The surface we are looking at is mostly helical. At one end it offers phenylalanine, proline and leucine; in the middle, hydrophobic side chains lie among asparagines and a lysine; and at the other end runs an acidic stretch. It belongs to a DNA/RNA-binding Alba-like domain-containing protein from Streptophytina, and the binder covering it is a 116-residue nanobody.

Here is the target: MEGITEGVNNLNIMDSSPSNNNNKKNRIQVSNTKKPLFFYVNLAKRYMQQYNEVELSALGMAIATVVTIAEILKNNGLAVEKKIMTSTIDMREESGGRPVQKAKIEILLAKSEKFDELMAAAAAEDALENEEQS

And here is the starting nanobody: QVQLQESGGGLVQAGGSLRLSCVASGRTFSNYISVWFRQAPGKERKFVAAILNGVTEYAESVKGRFTISRDNAKNTVHLQMNSLKPEDTAVYYCHSEYLFSDRDYWGKGTQVTVSS

Co-folded model of the target and the binder:
């Protein structure tokens, strides 16, 4: 069945307890349709910077994209894997055809030990370049 | 100061091929996402292809026809464009995004015109 349903159906904002809401701010549902791979890499970096962790999820063919995002972040020293979950779900194609079973992955990434150092060093370089350009 | 310079654009008949190059001066590309964008007249700039650490990504409209590659020794990114169509006509821009900050750089663009 549908792996992510909460966009339109968000409960009222009155309940601000994030632990009980499905629409977590540090979660990214990766799709293989509309956004480039590197859009998600940058978004994941932003979420790790803001929330220390980012949860990536994907269904079917988008699983390869999620794995690639995670590997890019780990190989460049920005993230470590905290948890990987796999499952299958049943879902119906948009055309109303037979239900199909799709694989699902969820990956929790956290800042690496070097994350803050790398980002601070880059920010310092950016400040120096801006001063030289002015 | 990093500067990006594209080359290889021009006029080509439909079905033909062109190879674009983007050379960076001043710095290596080791921690930069290299991206090609294109902009047709009166339209928004659109993503074409990207590469980082050997991982590539393509817009659906160019998959199977275009190939992005990177030569780190020459500090150069290439876009091999095959089976060109009139709808590929645009100014092609090289773009580099740093992984560890908001630092980015744009080239001046190179014109590609595909005639029918």
């Amino acid at each position: 069945m549908e792996g992510i349903t909460e966009g339109v159906n968000n409960l009222n904002i009155m309940d601000s307890s994030p632990s009980n809401n499905n629409n977590k701010k540090n979660r990214i549902q990766v799709s293989n349709t509309k956004k480039p791979l590197f859009f998600y890499v940058n978004l994941a970096k932003r979420y790790m910077q803001q929330y220390n962790e980012v949860e990536l999820s994907a269904l079917g063919m988008a699983i390869a994209t999620v794995v690639t995002i995670a590997e890019i972040l780990k190989n460049n020293g920005l993230a470590v894997e905290k948890k990987i979950m796999t499952s299958t779900i049943d879902m119906r194609e948009e055309s109303g055809g037979r239900p199909v079973q799709k694989a699902k992955i969820e990956i929790l990434l956290a800042k690496s030990e070097k994350f803050d150092e790398l980002m601070a060093a880059a920010a310092a370089e950016d400040a120096l370049e801006n001063e030289e350009q002015s | 100061q990093v500067q990006l310079q594209e080359s290889g654009g021009g006029l080509v008949q439909a079905g033909g091929s062109l190879r674009l190059s983007c050379v960076a001066s001043g710095r290596t590309f080791s921690n930069y996402i290299s991206v090609w964008f294109r902009q047709a007249p009166g339209k928004e700039r659109k993503f074409v292809a990207a590469i980082l650490n050997g991982v590539t990504e393509y817009a659906e409209s160019v998959k199977g026809r275009f190939t992005i590659s990177r030569d780190n020794a020459k500090n150069t990114v290439h876009l091999q464009m095959n089976s060109l169509k009139p709808e590929d006509t645009a100014v092609y821009y090289c773009h580099s995004e740093y992984l560890f900050s908001d630092r980015d750089y744009w080239g001046k663009g190179t014109q590609v015109t595909v005639s029918s």

Every structure and every change in binding I describe is a prediction, with no measurement behind it. Numbering runs sequentially along each chain and follows no antibody scheme.

At the start, the binder's I33, A50 and L52 gather around target F38. Its CDR3 loop does much of the rest, reaching from target N42 and K45, across L78 and L118, to the acidic E125, D126 and E129. Each design makes one or two swaps in the best sequence so far, which I call the parent sequence.

## Design 1: R27H/V55M

In the binder, R27 of CDR1 has no lasting contact with the target, while V55 of CDR2 rests on target T68. In silico, the R27H/V55M variant's affinity declines sharply relative to the parent sequence. No reliable bound arrangement emerges. Methionine may be too long for the space beside T68, but we cannot separate the two swaps.

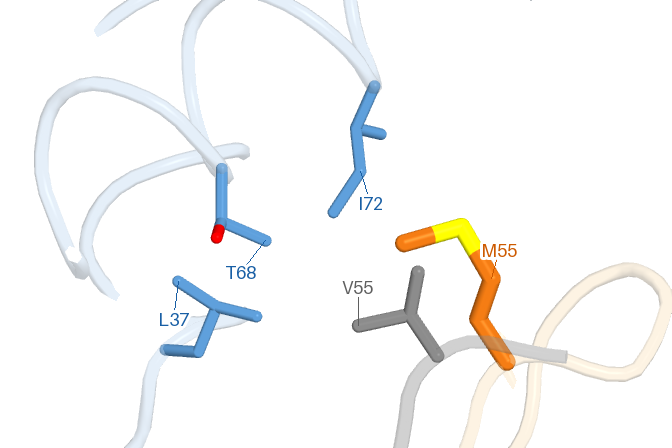
V55M beside target L37, T68 and I72, with the old side chain gray, the new one orange and target residues blue, as in all the close-ups. Only one of the repeated predictions is pictured each time, with dashes for its possible hydrogen bonds; the text counts only contacts that most of the models share.

## Design 2: L99F

L99, in CDR3, leans on target N76 and hydrogen-bonds through its backbone to K45. Introducing L99F is predicted to raise binding, and it joins the parent sequence. F99 keeps the backbone bond and lies against target V41, K45, I72, N76 and L78, so the larger ring probably fills this partly hydrophobic patch better. The binder also shifts: its F100 gains target M119, and its V55 leaves T68.

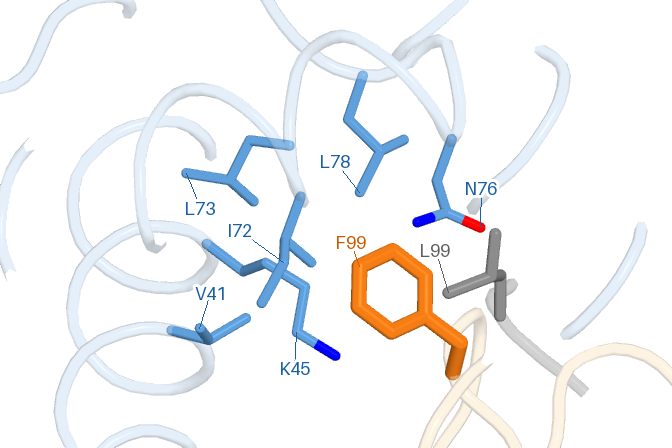
L99F among target V41, K45, I72, L73, N76 and L78.

## Design 3: S101Y

Further along CDR3, S101 sits against target A122 and hydrogen-bonds to D126. With S101Y, the modelled binder appears to hold the target far less tightly. It cannot be placed with confidence. Tyrosine still has a hydroxyl, but carries it on a large ring that probably cannot fit so close to the helix.

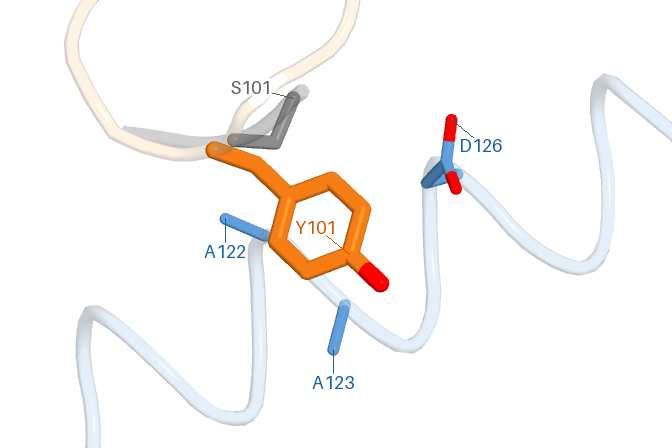
S101Y next to target A122, A123 and D126.

## Design 4: E57L/F100L

E57, in CDR2, contacts target P36 and L37 and hydrogen-bonds to the L37 backbone. F100, in CDR3, covers target N76, L78, L118 and M119. The E57L/F100L variant is predicted to be a much weaker binder than the parent sequence, and gives no convincing complex. One swap removes a hydrogen-bond acceptor and the other an aromatic ring; either could be costly.

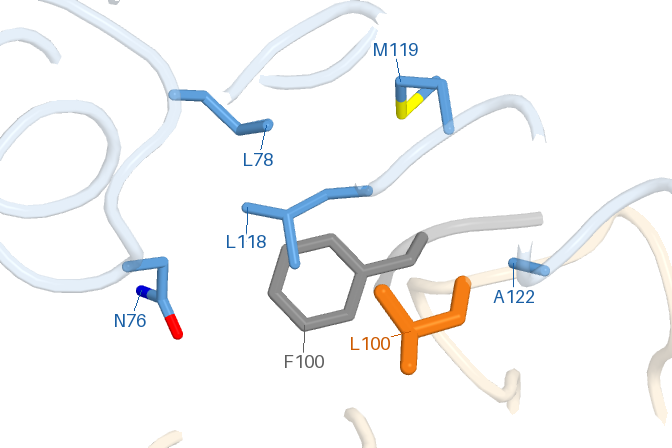
F100L, laid onto the earlier design's pose, with target N76, L78, L118, M119 and A122.

## Design 5: D102I

D102 of CDR3 only grazes target D126. For D102I, the computed binding outlook is strongly negative. The isoleucine brushes target R46 and Q49 instead, while binder F100 loses M119 and binder S101 loses both A122 and D126. A branched, hydrophobic side chain here may bend the loop and pull its neighbors out of place.

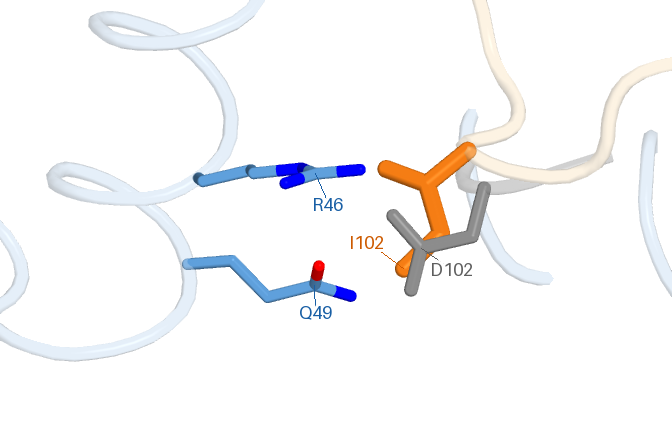
D102I near target R46 and Q49, with the old binder laid onto the new pose.

## Design 6: L52F/F100I

L52 of CDR2 lies against target F38, and F100 of CDR3 against the patch around target L78 and L118. In silico, the L52F/F100I variant's affinity falls far below that of the parent sequence. There is no trustworthy structure to inspect. Crowding at F38 and loss of the ring at binder position 100 are both plausible causes.

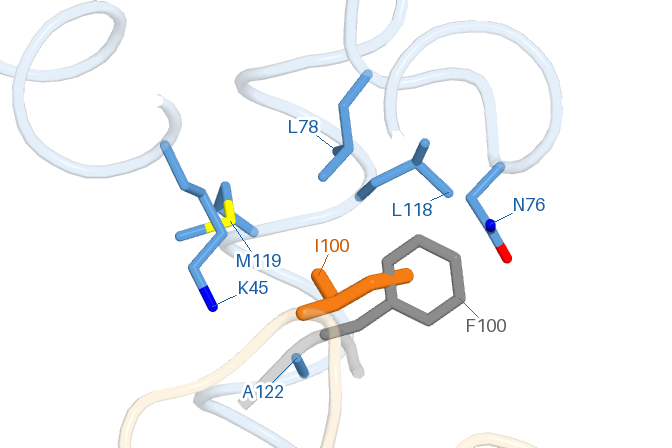
F100I with target K45, N76, L78, L118, M119 and A122.

## Design 7: V35M/F100I

The same swap at F100 now comes with one at V35, a CDR1 residue that just skims target V8. Introducing V35M/F100I is expected to lower binding greatly, and again the binder finds no definite position. Suspicion falls on the shared isoleucine, although neither design tests it alone.

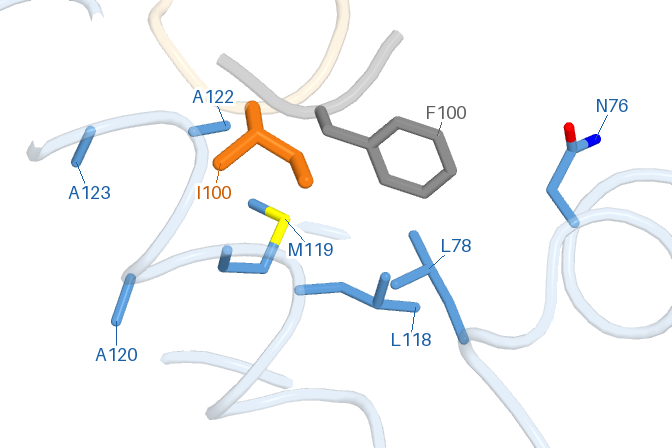
F100I, laid onto the earlier design's pose, with target residues including N76, L78, L118 and M119.

## Design 8: E97L/F99N

In CDR3, E97 hydrogen-bonds to target N42, and F99 occupies the patch around target V41 and I72. With E97L/F99N, the binder is predicted to bind far less tightly. Its placement is uncertain. A polar contact turns greasy and a greasy one turns polar, so both swaps may mismatch the surface beneath them.

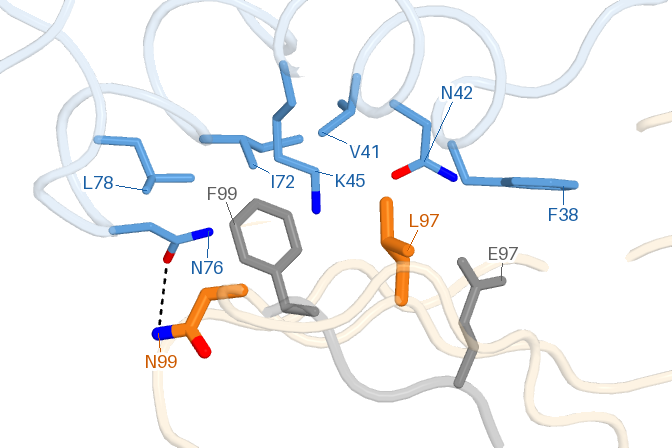
E97L/F99N with target F38, V41, N42, K45, I72, N76 and L78.

## Design 9: Y105Q

Y105, at the end of CDR3, makes only light contact with target E129 in the current parent sequence. The Y105Q variant is computed to be a much weaker binder. Glutamine finds no steady partner, the binder moves, and its S101 comes off target A122. Perhaps the tyrosine ring supports the loop, since its faint contact hardly explains so large a loss.

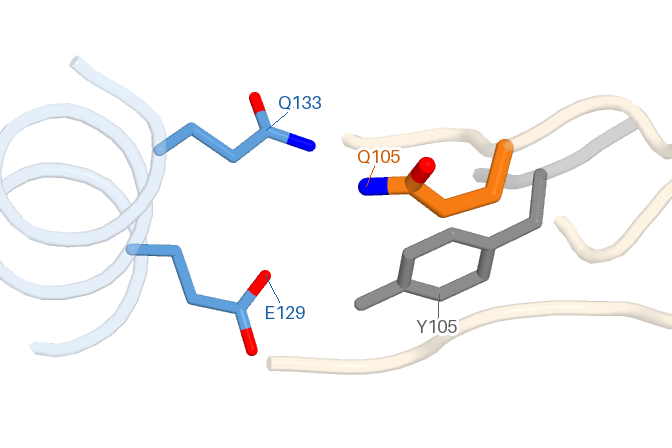
Y105Q near target E129 and Q133.

## Design 10: E97F

We return to binder E97 and its hydrogen bond to target N42. The predicted binding outlook for E97F is strongly negative. The ring rests on N42 but cannot replace that bond. The binder shifts, and although its Q1 meets target Q133, its F99 stops packing against K45, S101 leaves A122, and R103 loses its salt bridge to E125. Glutamate's polar contact probably helps keep CDR3 in register.

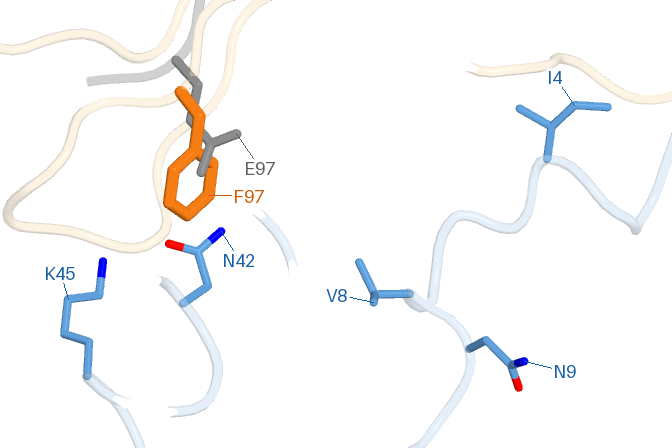
E97F with target I4, V8, N9, N42 and K45.

## Design 11: F100L

Here the only swap is at binder F100, the ring over target N76, L78, L118 and M119. In silico, the F100L variant's affinity drops steeply, and no dependable complex forms. Leucine is hydrophobic too, so this patch seems to need the breadth or flatness of a ring. This swap alone could account for design 4, which leaves the effect of E57L unknown.

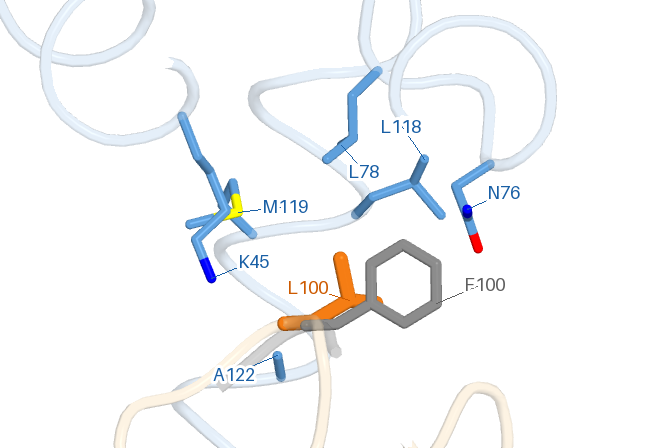
F100L with target K45, N76, L78, L118, M119 and A122.

## Design 12: S101F

Binder S101, you recall, touches target A122 and hydrogen-bonds to D126. Introducing S101F is predicted to weaken binding severely, leaving no clear bound position. Phenylalanine and tyrosine thus fare alike, which suggests that a bulky ring cannot stand in for this small hydrogen-bond donor, with or without a hydroxyl.

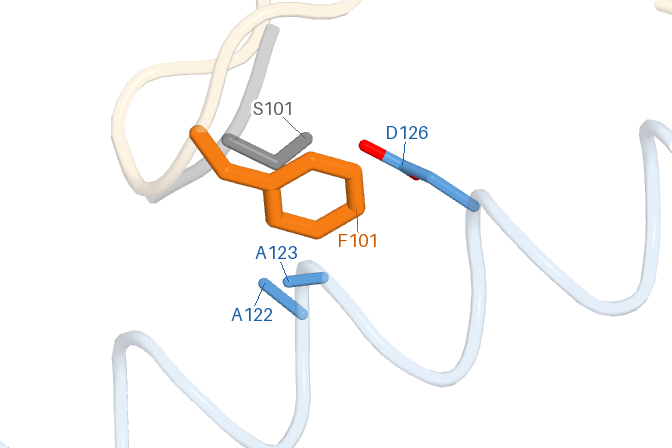
S101F, laid onto the earlier design's pose, beside target A122, A123 and D126.

## Design 13: D104E

D104 of CDR3 has no consistent partner on the target. With D104E, the modelled binder appears to bind more tightly, so the parent sequence now carries L99F/D104E. Glutamate keeps the charge, adds one methylene and just reaches target G3. The extra length may help, but so faint a contact does not really explain the gain.

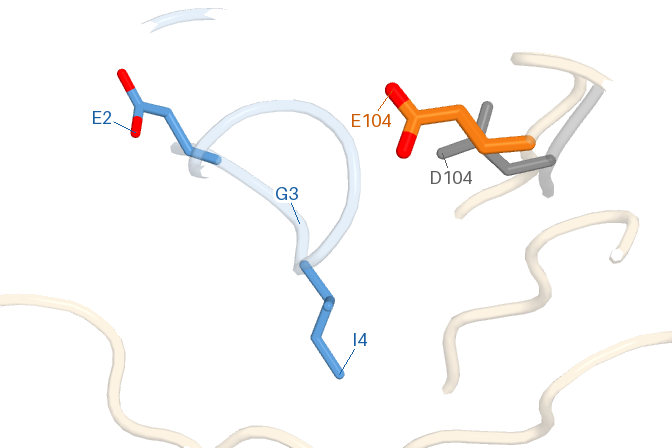
D104E near target E2, G3 and I4.

## Design 14: E57D/F100Y

In this parent sequence, binder E57 touches target L37 without its earlier hydrogen bond, and F100 still covers target N76, L78, L118 and M119. The E57D/F100Y variant is predicted to be a stronger binder, and both swaps are carried forward.

D57 stays against L37 and hydrogen-bonds to its backbone. Y100 keeps the contacts with L78, L118 and M119 and adds a hydrogen bond to the backbone of N76. Each swap preserves the character of its side chain while apparently placing a polar group better, and we cannot say which matters more.

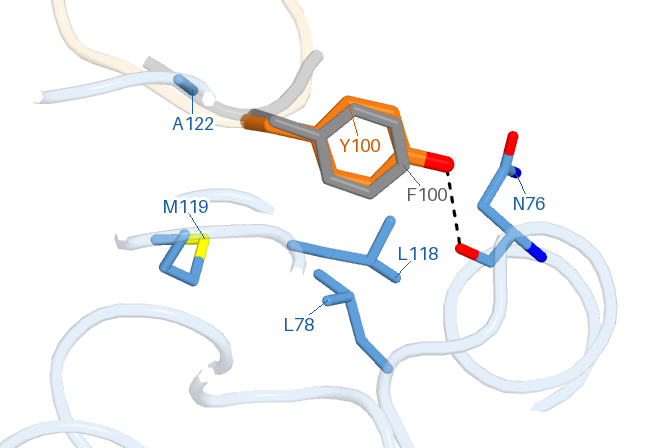
F100Y with target N76, L78, L118, M119 and A122.

## Design 15: D57R/Y105G

Binder D57 bonds to the backbone of target L37, and binder Y105 now hydrogen-bonds to target E129. For D57R/Y105G, the computed outlook is much poorer binding, with no credible docked structure. Arginine cannot accept a hydrogen bond as aspartate does, and glycine removes a ring and may loosen CDR3. Either or both could be responsible.

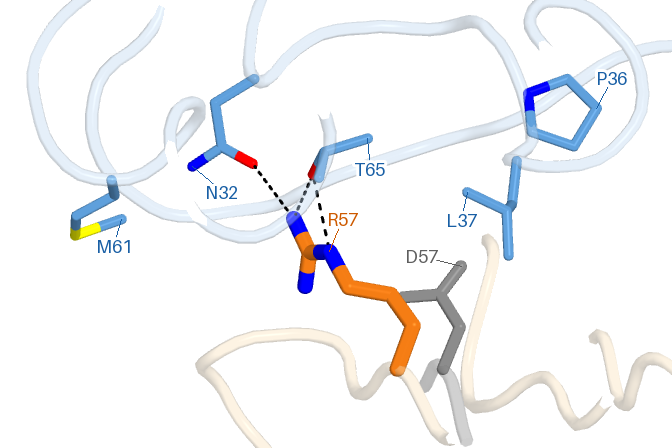
D57R with target N32, P36, L37, M61 and T65.

## Design 16: R103Y/E104M

In CDR3, R103 forms salt bridges with target E125, D126 and E129, while E104 grazes target G3. In silico, the R103Y/E104M variant's affinity declines relative to the parent sequence. Y103 lies on D126, and M104 picks up target T5 and G7. But the salt bridges are gone, the binder shifts, its S101 loses A122 and D126, and its Y105 loses the bond to E129. The missing positive charge is a likely cause, though it is not tested alone.

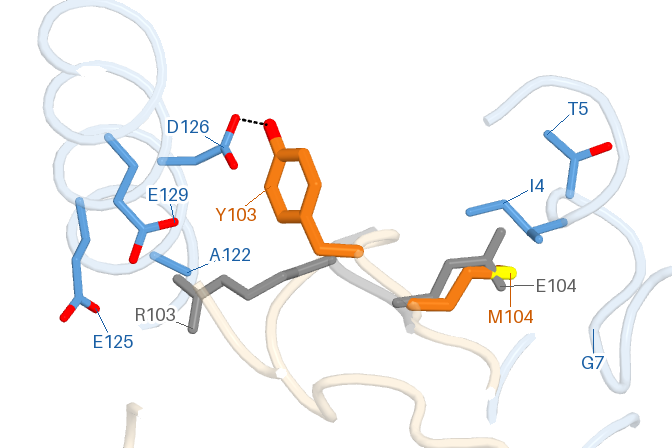
R103Y/E104M with target I4, T5, G7, A122, E125, D126 and E129.

## Design 17: D102N

Binder D102 still sits at the very edge of target D126. Introducing D102N is expected to leave binding about the same, and the parent sequence keeps its aspartate. Asparagine makes the same glancing contact, and the binder's framework residue F37 meets target G7. Set beside D102I, this suggests that shape and polarity matter more here than charge.

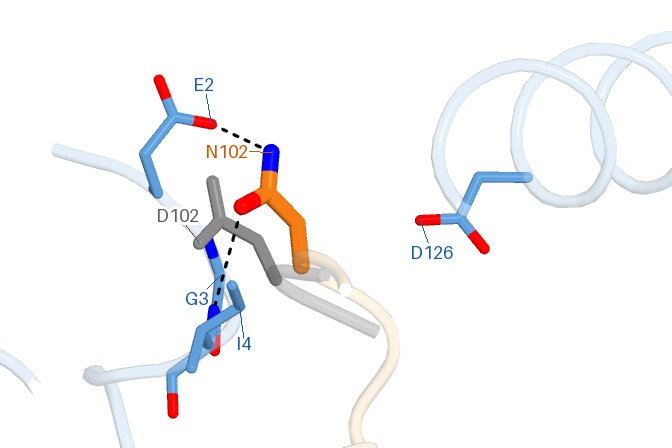
D102N with target E2, G3, I4 and D126.

## Design 18: I33A

I33, in CDR1, is one of the binder's side chains around target F38. With I33A, the binder is predicted to bind less tightly. Alanine makes no persistent contact with the target, presumably because a methyl group is too short to reach the ring.

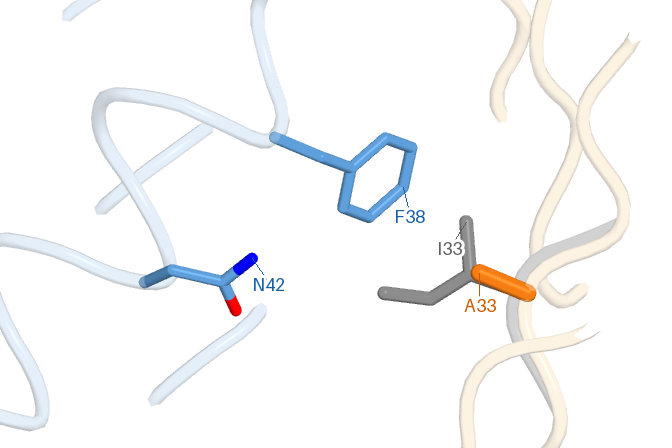
I33A beside target F38 and N42.

## What this target wants

The best sequence overall is design 14, which carries E57D/L99F/F100Y/D104E. Its predicted binding is far better than that of the starting nanobody, and its interface is modelled with confidence.

Here it is: QVQLQESGGGLVQAGGSLRLSCVASGRTFSNYISVWFRQAPGKERKFVAAILNGVTDYAESVKGRFTISRDNAKNTVHLQMNSLKPEDTAVYYCHSEYFYSDREYWGKGTQVTVSS

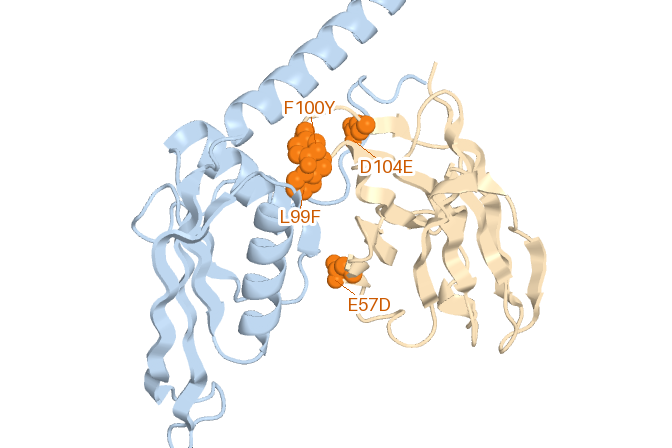
The whole final complex, with the target pale blue, the binder pale orange and the side chains of E57D/L99F/F100Y/D104E as orange spheres.

The predictions favor neighboring aromatic rings at the center of CDR3: phenylalanine at 99 against target V41, K45 and I72, and tyrosine or phenylalanine at 100 over target L78, L118 and M119. Around them, they favor matched polar side chains: glutamate at 97 for target N42, a small serine at 101 for D126, arginine at 103 for the acidic helix, and tyrosine at 105 beside E129. Glutamate is preferred to aspartate at binder position 104, for unclear reasons.

Outside CDR3, the favored binder has a hydrophobic side chain at 33 long enough to join A50 and L52 around target F38, and an acidic one at 57 that can accept a hydrogen bond from the backbone of target L37.

The same predictions argue against leucine, and possibly isoleucine, at binder position 100, bulky rings at 97 or 101, isoleucine at 102, glutamine at 105 and alanine at 33. On this surface, the computed gains come from modest swaps that keep a side chain's character and adjust its reach.